A minibinder for a bacterial antibiotic biosynthesis monooxygenase

The target is a bacterial antibiotic biosynthesis monooxygenase, with the sequence: MLLIFNIFELGVKEDEKNSYVAVGKNNITKSVFNDKGTLGMYLVQEKENPNMTYMFEIYEDDKSYQEHIKSEQYKEFLRQSSTILTNHKKKIQVMPEYM

The starting minibinder is: MVKIKSEGKKYTFEFEDGSKVYVDLDKKEVKYENVEPDEEFLKKAISFMFASVFLAAAKNKMKVKEAHKEVEKIFKVIFGDDNLELLDGELKVN

Predicted structure:
Amino acid sequence: MLLIFNIFELGVKEDEKNSYVAVGKNNITKSVFNDKGTLGMYLVQEKENPNMTYMFEIYEDDKSYQEHIKSEQYKEFLRQSSTILTNHKKKIQVMPEYM
Amino acid sequence: MVKIKSEGKKYTFEFEDGSKVYVDLDKKEVKYENVEPDEEFLKKAISFMFASVFLAAAKNKMKVKEAHKEVEKIFKVIFGDDNLELLDGELKVN
């Protein structure tokens, strides 16, 4: 079984970091608990450039990812973050193999 | 694609270009094979390593709290405390 792992680069406006973390936590919590195929999500920052953040996302399959981007909490995330983020870029999509 | 092998607290990450990273959590050591661990490589590699450890935790039905701690330990061995910081996360368990 090949899972989907996505990494998004999310630049955050200066002075909007706390607002972004709150918005991100809401998206993470609702997505993992509400979406069957959303297996995990993590919000990470660079220590030396803390306005550069990343979202790591794990989905059961591509269909599960597509359902996530149609979800109400994802749409809410987009609306709330539209004035907070300086960029929102999908960096990597990988299918890790564990042995 | 990255391949992960683990035995206890020792992890091997094998990347498509042939580069490898070995992490020993007990010794708190990292070793690199066929790659220079410059900043650009490390930033890309950390993304794959997080994904791989998280996937391993999910497949082994590790609780979210335990998965977080394991990811943090591997992260600290590879990068120390100075590069990336985990702010929040959730992992679905069985």
């Amino acid at each position: 079984m090949l899972l989907i792992f996505n990494i998004f680069e999310l630049g955050v406006k200066e002075d909007e970091k706390n607002s972004y973390v709150a918005v991100g936590k809401n998206n993470i919590t609702k997505s993992v608990f509400n979406d069957k195929g959303t297996l995990g999500m993590y919000l990470v920052q660079e220590k030396e450039n803390p306005n550069m953040t990343y979202m790591f996302e794990i989905y059961e399959d591509d269909k599960s990812y597509q359902e996530h981007i149609k979800s109400e909490q994802y749409k809410e995330f987009l609306r709330q973050s539209s004035t907070i983020l300086t960029n929102h870029k999908k960096k990597i999509q990988v299918m890790p193999e564990y042995m | 694609m990255v391949k992960i092998k683990s035995e206890g607290k020792k992890y091997t990450f094998e990347f498509e270009d042939g580069s490898k990273v070995y992490v020993d959590l007990d010794k708190k050591e990292v070793k690199y094979e066929n790659v220079e661990p410059d900043e650009e490589f490390l930033k890309k590699a950390i993304s794959f390593m997080f994904a791989s450890v998280f996937l391993a935790a999910a497949k082994n039905k590790m609780k979210v709290k335990e998965a977080h701690k394991e990811v943090e330990k591997i992260f600290k061995v590879i990068f120390g405390d100075d590069n990336l910081e985990l702010l929040d996360g959730e992992l679905k368990v069985n």

Every structure and binding outcome here is a computed prediction, not an experimental measurement.

Round 1 changes the binder's Ala51 to Ser and Lys92 to Met, and predicted affinity falls. In the starting design, our baseline, Ala51 sits in the first helix against target Phe5. Lys92, in a loop, hydrogen bonds to the backbone of target Val32, Asp35 and Leu39. The variant cannot be placed reliably, but losing the lysine's amino group or putting a hydroxyl against an aromatic ring could each be costly. Neither change is kept.

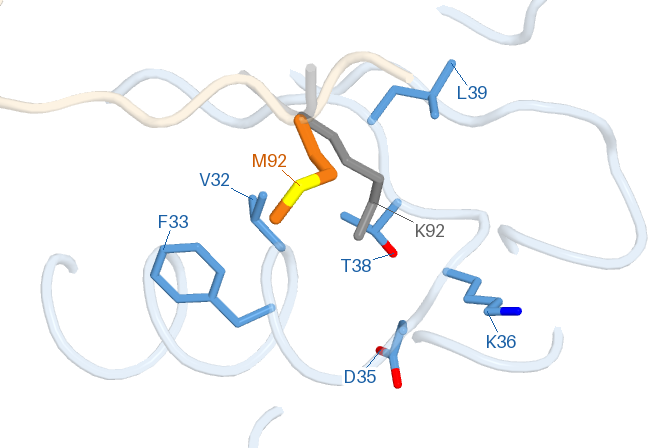
Lys92 to Met near target Val32, Asp35 and Leu39, with the old side chain gray, the new one orange and target residues blue. These views use one predicted model apiece and draw its polar contacts as dashes; some don't hold up in repeat predictions, and the text doesn't count them.

Round 2, Ile4 to Ala with Leu87 to Tyr, is predicted to diminish binding. Ile4, in the binder's first strand, pairs its backbone with target Glu97 and Met99 and leans on Tyr98. Leu87, in the fifth strand, pairs with target Leu43 and packs against it and Gln45. With no trustworthy pose, I can only suggest that alanine covers too little or tyrosine needs too much room.

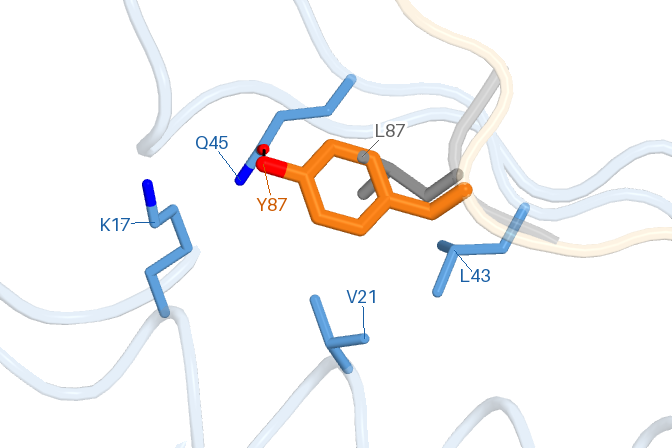
Leu87 to Tyr, with target Lys17, Val21, Leu43 and Gln45.

In round 3, Leu55 to Phe, Ala56 to Ser and Lys92 to Leu are together predicted to be damaging. The first two are helix positions, with Leu55 against target Leu3 and Pro96, and Ala56 against Tyr98. The new pose is uncertain. Leucine cannot supply the lysine's side-chain hydrogen bonding, though added bulk or polarity on the helix could also be responsible.

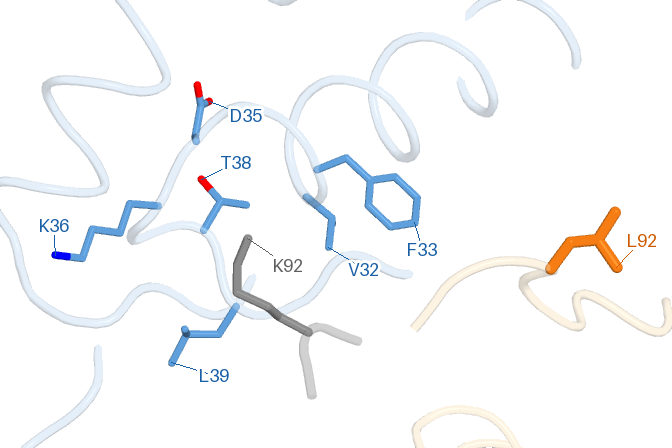
Lys92 to Leu laid onto the baseline pose, near target Val32, Asp35 and Leu39.

Predicted affinity falls in round 4 with Asp88 to Ser and Gly89 to Asp, both in the fifth strand. Asp88 lies against target Lys25 and Ile28 and pairs with the Leu43 backbone, while Gly89 only grazes Ile28, Met41 and Tyr42. No dependable pose emerges. Serine may give up a useful contact with the lysine, or aspartate may not fit where glycine did.

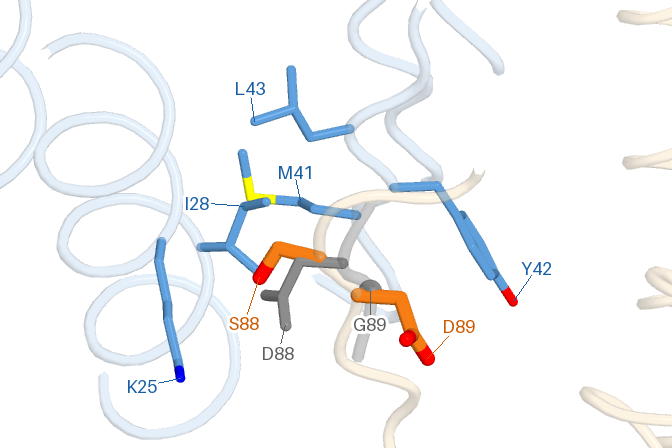
Asp88 to Ser and Gly89 to Asp, with target Lys25, Ile28, Met41 and Tyr42.

Round 5 combines Ile4 to Leu, Leu86 to Ile and Glu90 to Asp, which are predicted to be tolerated. Leu4 merely brushes the target's tail, without the earlier backbone bonds, while Ile86 still meets target Tyr42. The shorter Asp90 loses target Ile28 and Phe33 but retains Val32 and the backbone bond to Met41. Those lost contacts seem dispensable here, but with no gain, the baseline stays.

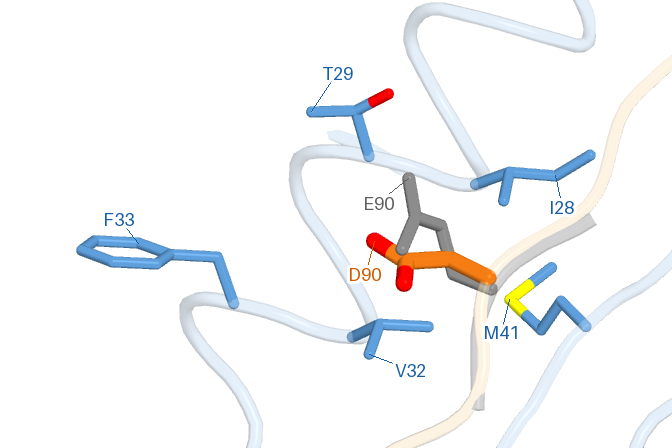
Glu90 to Asp, with target Ile28, Val32, Phe33 and Met41.

His68 to Leu and Leu87 to Phe, in round 6, are predicted to diminish binding. His68, in the binder's second helix, has no persistent target contact, so any effect there could be indirect. A rigid ring at 87 may fit poorly against target Leu43 and Gln45, but the complex is too uncertain to show it.

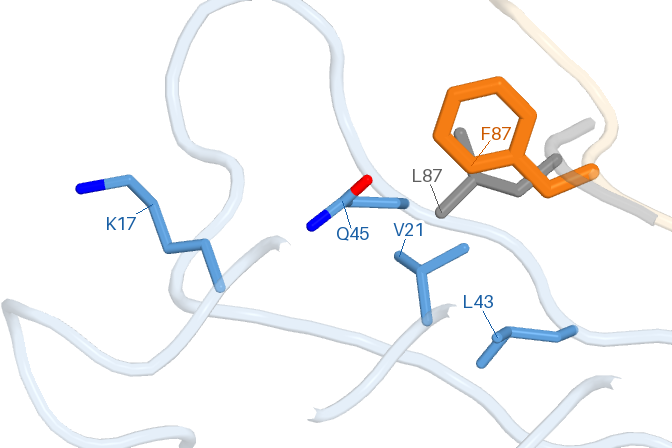
Leu87 to Phe beside target Leu43 and Gln45.

Round 7 brings Ser52 to Ala and Leu84 to Glu, and predicted affinity falls. Ser52 has no lasting contact in the baseline, whereas Leu84 begins the fifth strand against target Val44 and Glu46. A carboxylate between a hydrophobic side chain and another acid is a plausible culprit, although there is no reliable pose to check.

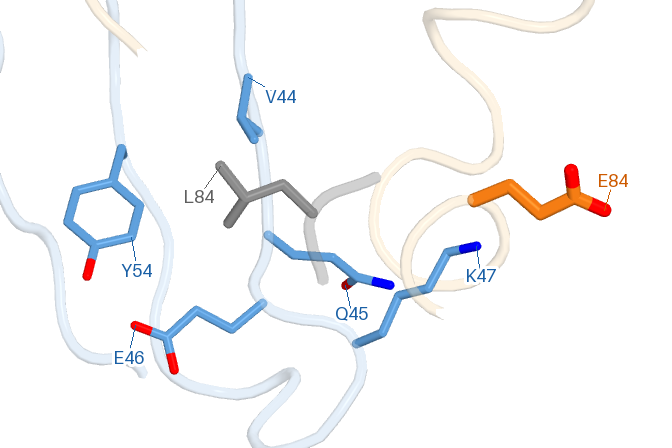
Leu84 to Glu laid onto the baseline pose, near target Val44, Glu46 and Tyr54.

With Ile4 to Val and Leu86 to Phe in round 8, predicted affinity holds steady. Val4 preserves the backbone pairing and the contact with target Tyr98. Phe86 reaches beyond target Tyr42 to Val44 and Phe56, while binder Phe48 loses target Ile92. There is apparently room for a ring at 86, but the pair brings no net benefit and is set aside.

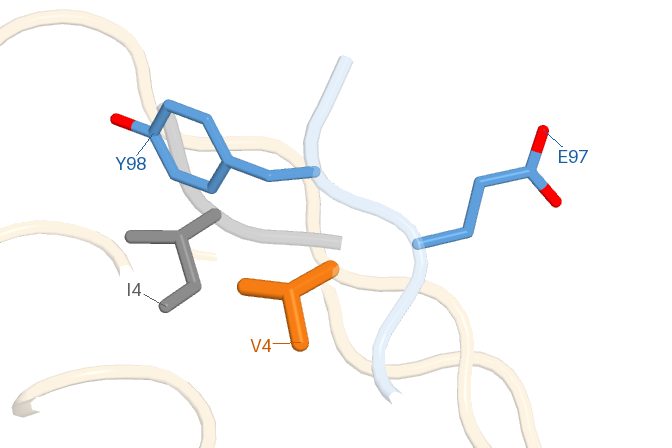
Ile4 to Val, with target Glu97 and Tyr98.

Round 9, Ala56 to Leu with Asp88 to Asn, is predicted to be tolerated, leaving the baseline as it is. Leu56 still packs on target Tyr98 and adds a hydrogen bond to it through its own backbone. Asn88 lets go of target Ile28 but keeps Lys25 and the pairing with Leu43, which suggests that a negative charge is not essential at 88.

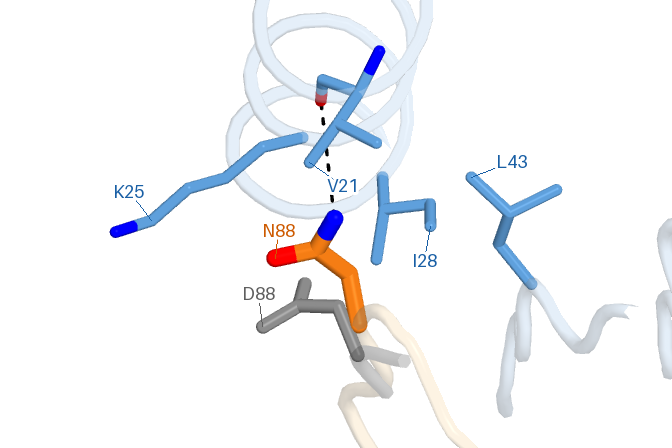
Asp88 to Asn, with target Lys25, Ile28 and Leu43.

In round 10, Ile4 to Phe and Lys43 to Ile leave predicted affinity about level, and neither is adopted. Phe4 keeps isoleucine's contacts along the target's tail. Position 43, on the binder's first helix, trades a glancing contact with target Glu46 for one with Tyr54. Nearby, binder Phe50 gains target Phe5 and binder Leu55 moves from Pro96 to Tyr98. Position 4 seems to accept hydrophobic side chains of quite different sizes.

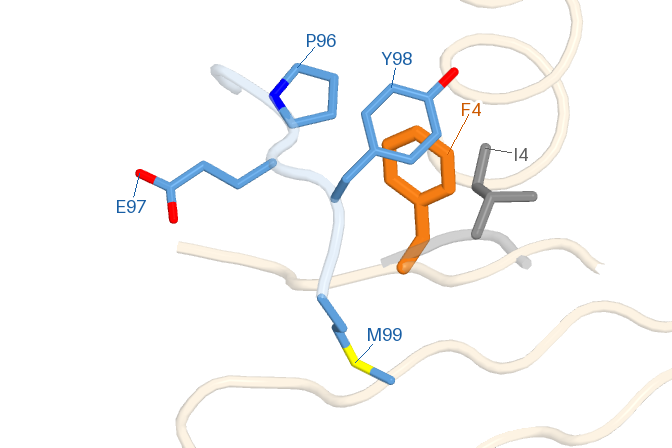
Ile4 to Phe, with target Pro96, Glu97, Tyr98 and Met99.

Ser47 to Met and Leu87 to Trp, in round 11, are predicted to be damaging. Both enlarge a residue already touching the target: Ser47 rests on target Ile7, and Leu87 on Leu43 and Gln45. Crowding at either site might explain why the variant finds no convincing pose.

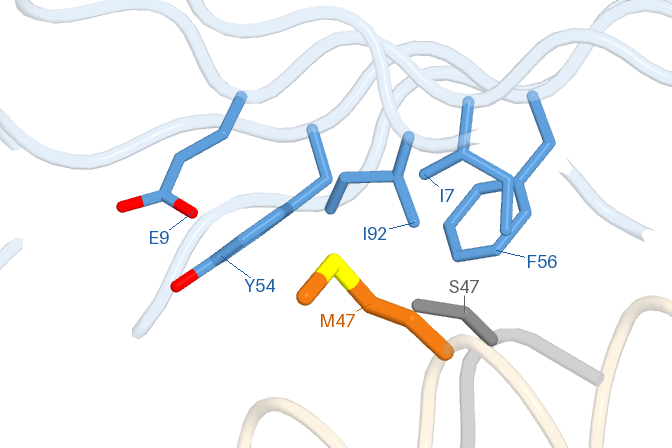
Ser47 to Met, with target Ile7, Tyr54, Phe56 and Ile92.

Round 12 changes Val2 to Ala, Glu85 to Arg and Leu91 to Glu, and predicted affinity falls. Val2 packs on target Pro96 and pairs with Glu97. Glu85 hydrogen bonds to target Gln45 and lies against Lys47, while Leu91 skims Val32, Leu39 and Tyr42. The pose is unresolved. Arginine beside a lysine could be repulsive, but the other changes also remove hydrophobic surface.

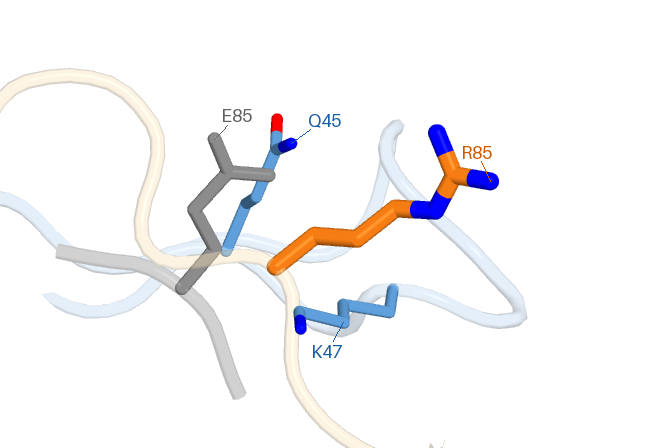
Glu85 to Arg laid onto the baseline pose, beside target Gln45 and Lys47.

In round 13, His68 to Asn with Leu87 to Glu is predicted to diminish binding, and the complex cannot be modelled with confidence. Glutamate would put a charge against target Leu43. Since aromatic replacements also fared poorly, this site may want a moderate aliphatic side chain, though Leu87 has never changed alone.

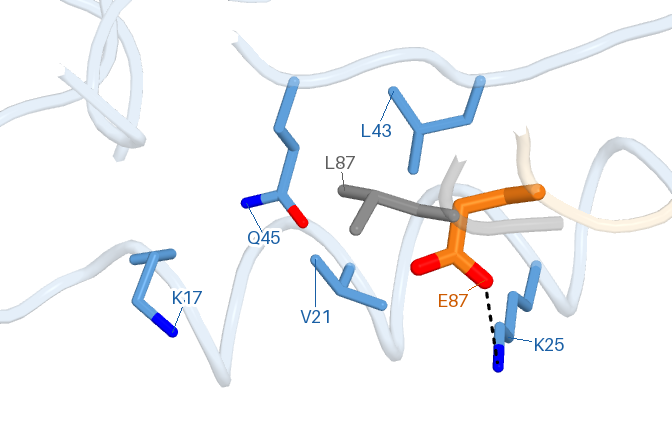
Leu87 to Glu, with target Lys17, Lys25, Leu43 and Gln45.

Predicted affinity falls in round 14, with His68 to Asp and Glu85 to Ser, and no clear pose results. Serine, like arginine, lacks the acid that suits target Gln45 and Lys47. However, every variant at His68 has also lost ground, so that histidine may matter to the binder's own fold.

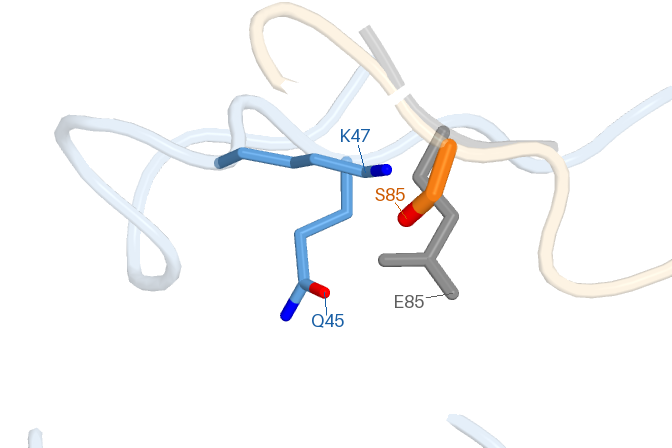
Glu85 to Ser beside target Gln45 and Lys47.

Round 15, Met1 to Lys with Asn60 to Leu, is predicted to be tolerated. Both are loop positions: residue 1 only brushes target Met95 and Glu97 before and after, and residue 60 stays clear of the target. Elsewhere, gains against target Phe5 and Tyr54 accompany losses at Ile92, Pro96 and Met99. The starting design remains the baseline.

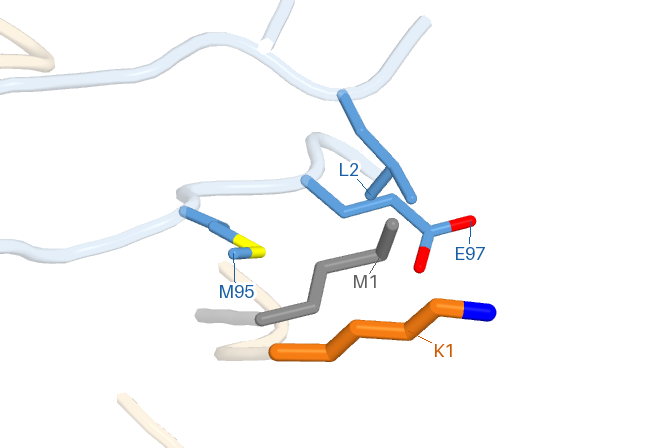
Met1 to Lys, with the old binder laid onto the new pose, near target Leu2, Met95 and Glu97.

Ala56 to Gly and Lys92 to Glu, in round 16, are predicted to be damaging. Glycine removes the methyl group facing target Tyr98 and may loosen the helix. Glutamate cannot donate hydrogen bonds to the backbone carbonyls of target Val32 and Asp35. The pose is doubtful, but all the Lys92 replacements share the loss of that amino group.

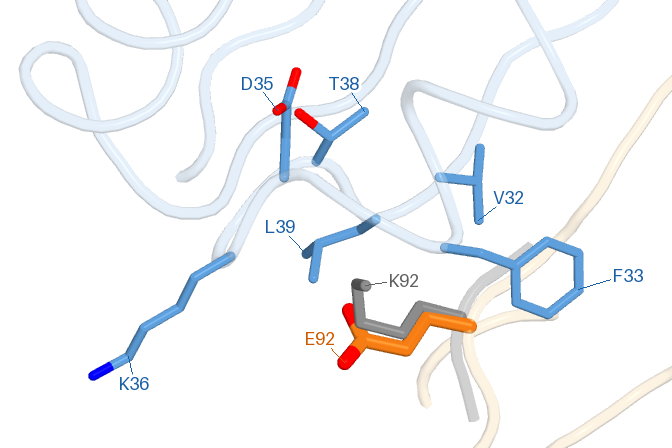
Lys92 to Glu, with target Val32, Asp35, Lys36 and Leu39.

Round 17 changes Glu36 to Lys and Val77 to Ile, and predicted affinity rises sharply. Neither the loop residue 36 nor the second-helix residue 77 makes steady target contact, before or after. Yet the pose shifts: binder Phe41 now packs on target Tyr54 and Phe56, and binder Ala45 on target Phe56. Binder Lys5, Ser47 and Phe48 release target Met99, Ile7 and Ile92, respectively. The changes may reseat the first helix from within the binder, but the contacts do not reveal how, or which matters. Both enter the new baseline.

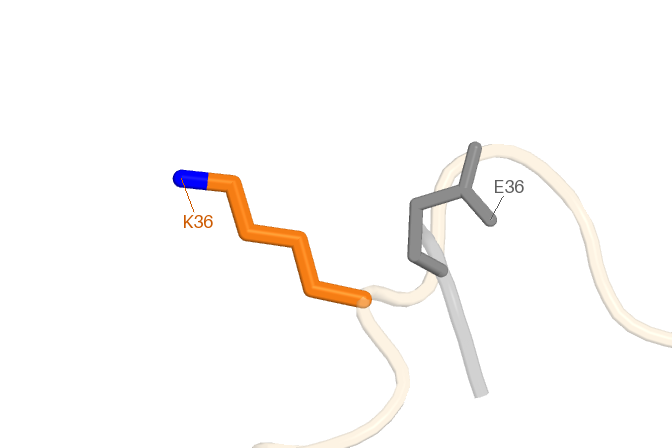
Glu36 to Lys, with the old binder laid onto the new pose and no target residue close enough to draw.

In round 18, Ser52 to Thr, Phe54 to Ser and Asn60 to Glu are predicted to boost binding, and all are carried forward. In the shifted pose, Ser52 hydrogen bonds to target Tyr42. Threonine keeps that bond and adds packing, presumably through its methyl group. Ser54 gives up most of the contact Phe54 had with target Tyr98, and Glu60 remains off the interface. Threonine offers the most visible explanation, though it is not tested alone.

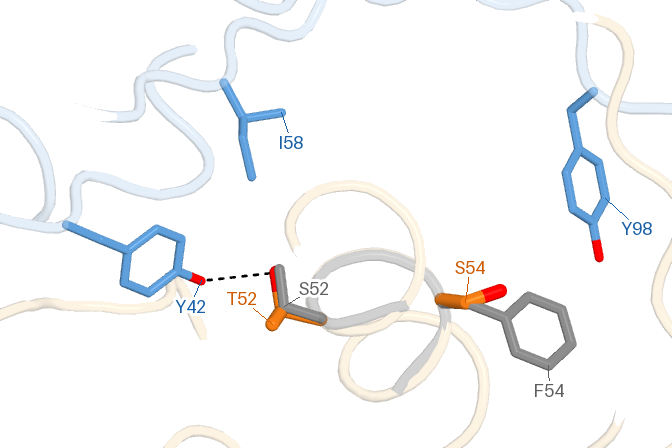
Ser52 to Thr and Phe54 to Ser, with target Tyr42, Ile58 and Tyr98.

Round 19 takes Ile46 to Val and Phe48 to Asp, and predicted affinity falls steeply. In the baseline, Ile46 packs on target Phe5 and Val94, and Phe48 on target Tyr42 and Phe56. The variant has no credible pose. Replacing a ring with a charge on this aromatic surface is the likelier cause, though the shorter valine may contribute.

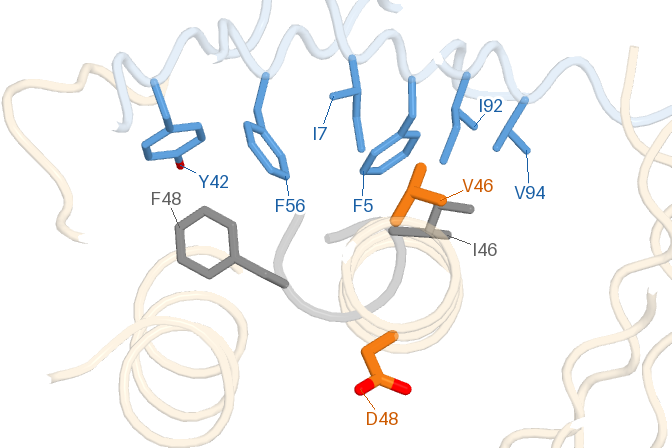
Ile46 to Val and Phe48 to Asp, with target Phe5, Tyr42, Phe56 and Val94.

The best design is therefore that of round 18, with a confidently modelled interface and predicted affinity far above the start. It carries Glu36 to Lys, Ser52 to Thr, Phe54 to Ser, Asn60 to Glu and Val77 to Ile.

Its sequence is: MVKIKSEGKKYTFEFEDGSKVYVDLDKKEVKYENVKPDEEFLKKAISFMFATVSLAAAKEKMKVKEAHKEVEKIFKIIFGDDNLELLDGELKVN

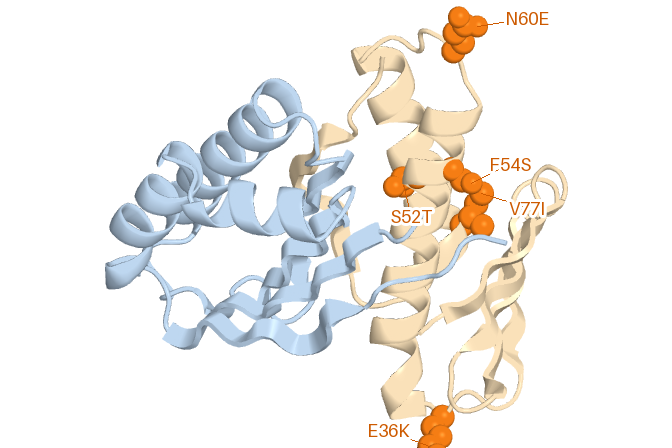
The final complex, with the target pale blue, the binder pale orange and side chains that differ from the start as orange spheres.

The predictions favor a binder that lays a hydrophobic helix across the target's sheet, between two paired strands. On the helix, binder Phe41, Leu42, Ala45, Ile46, Phe48, Met49, Phe50 and Val53 cover a surface centred on target Phe5, Ile7, Phe56 and Ile58, while Thr52 offers target Tyr42 both a hydroxyl and packing. The second helix adds nonpolar contacts through Val64, Val71, Phe75 and Phe79. The first strand pairs with target Glu97 and Met99 and accepts several hydrophobic side chains at position 4.

The fifth strand and its flanking loops follow the target from Leu39 to Lys47. Here the predictions favor keeping leucine at binder positions 84 and 87, glutamate at 85, aspartate or asparagine at 88 facing target Lys25, and lysine at 92 to reach the target backbone. They argue against charge on the hydrophobic contacts, aromatic rings at 87 and replacing His68, although each of these lessons rests on combined changes. Positions off the interface deserve attention too, since the largest predicted gain comes from a pair with no steady target contact.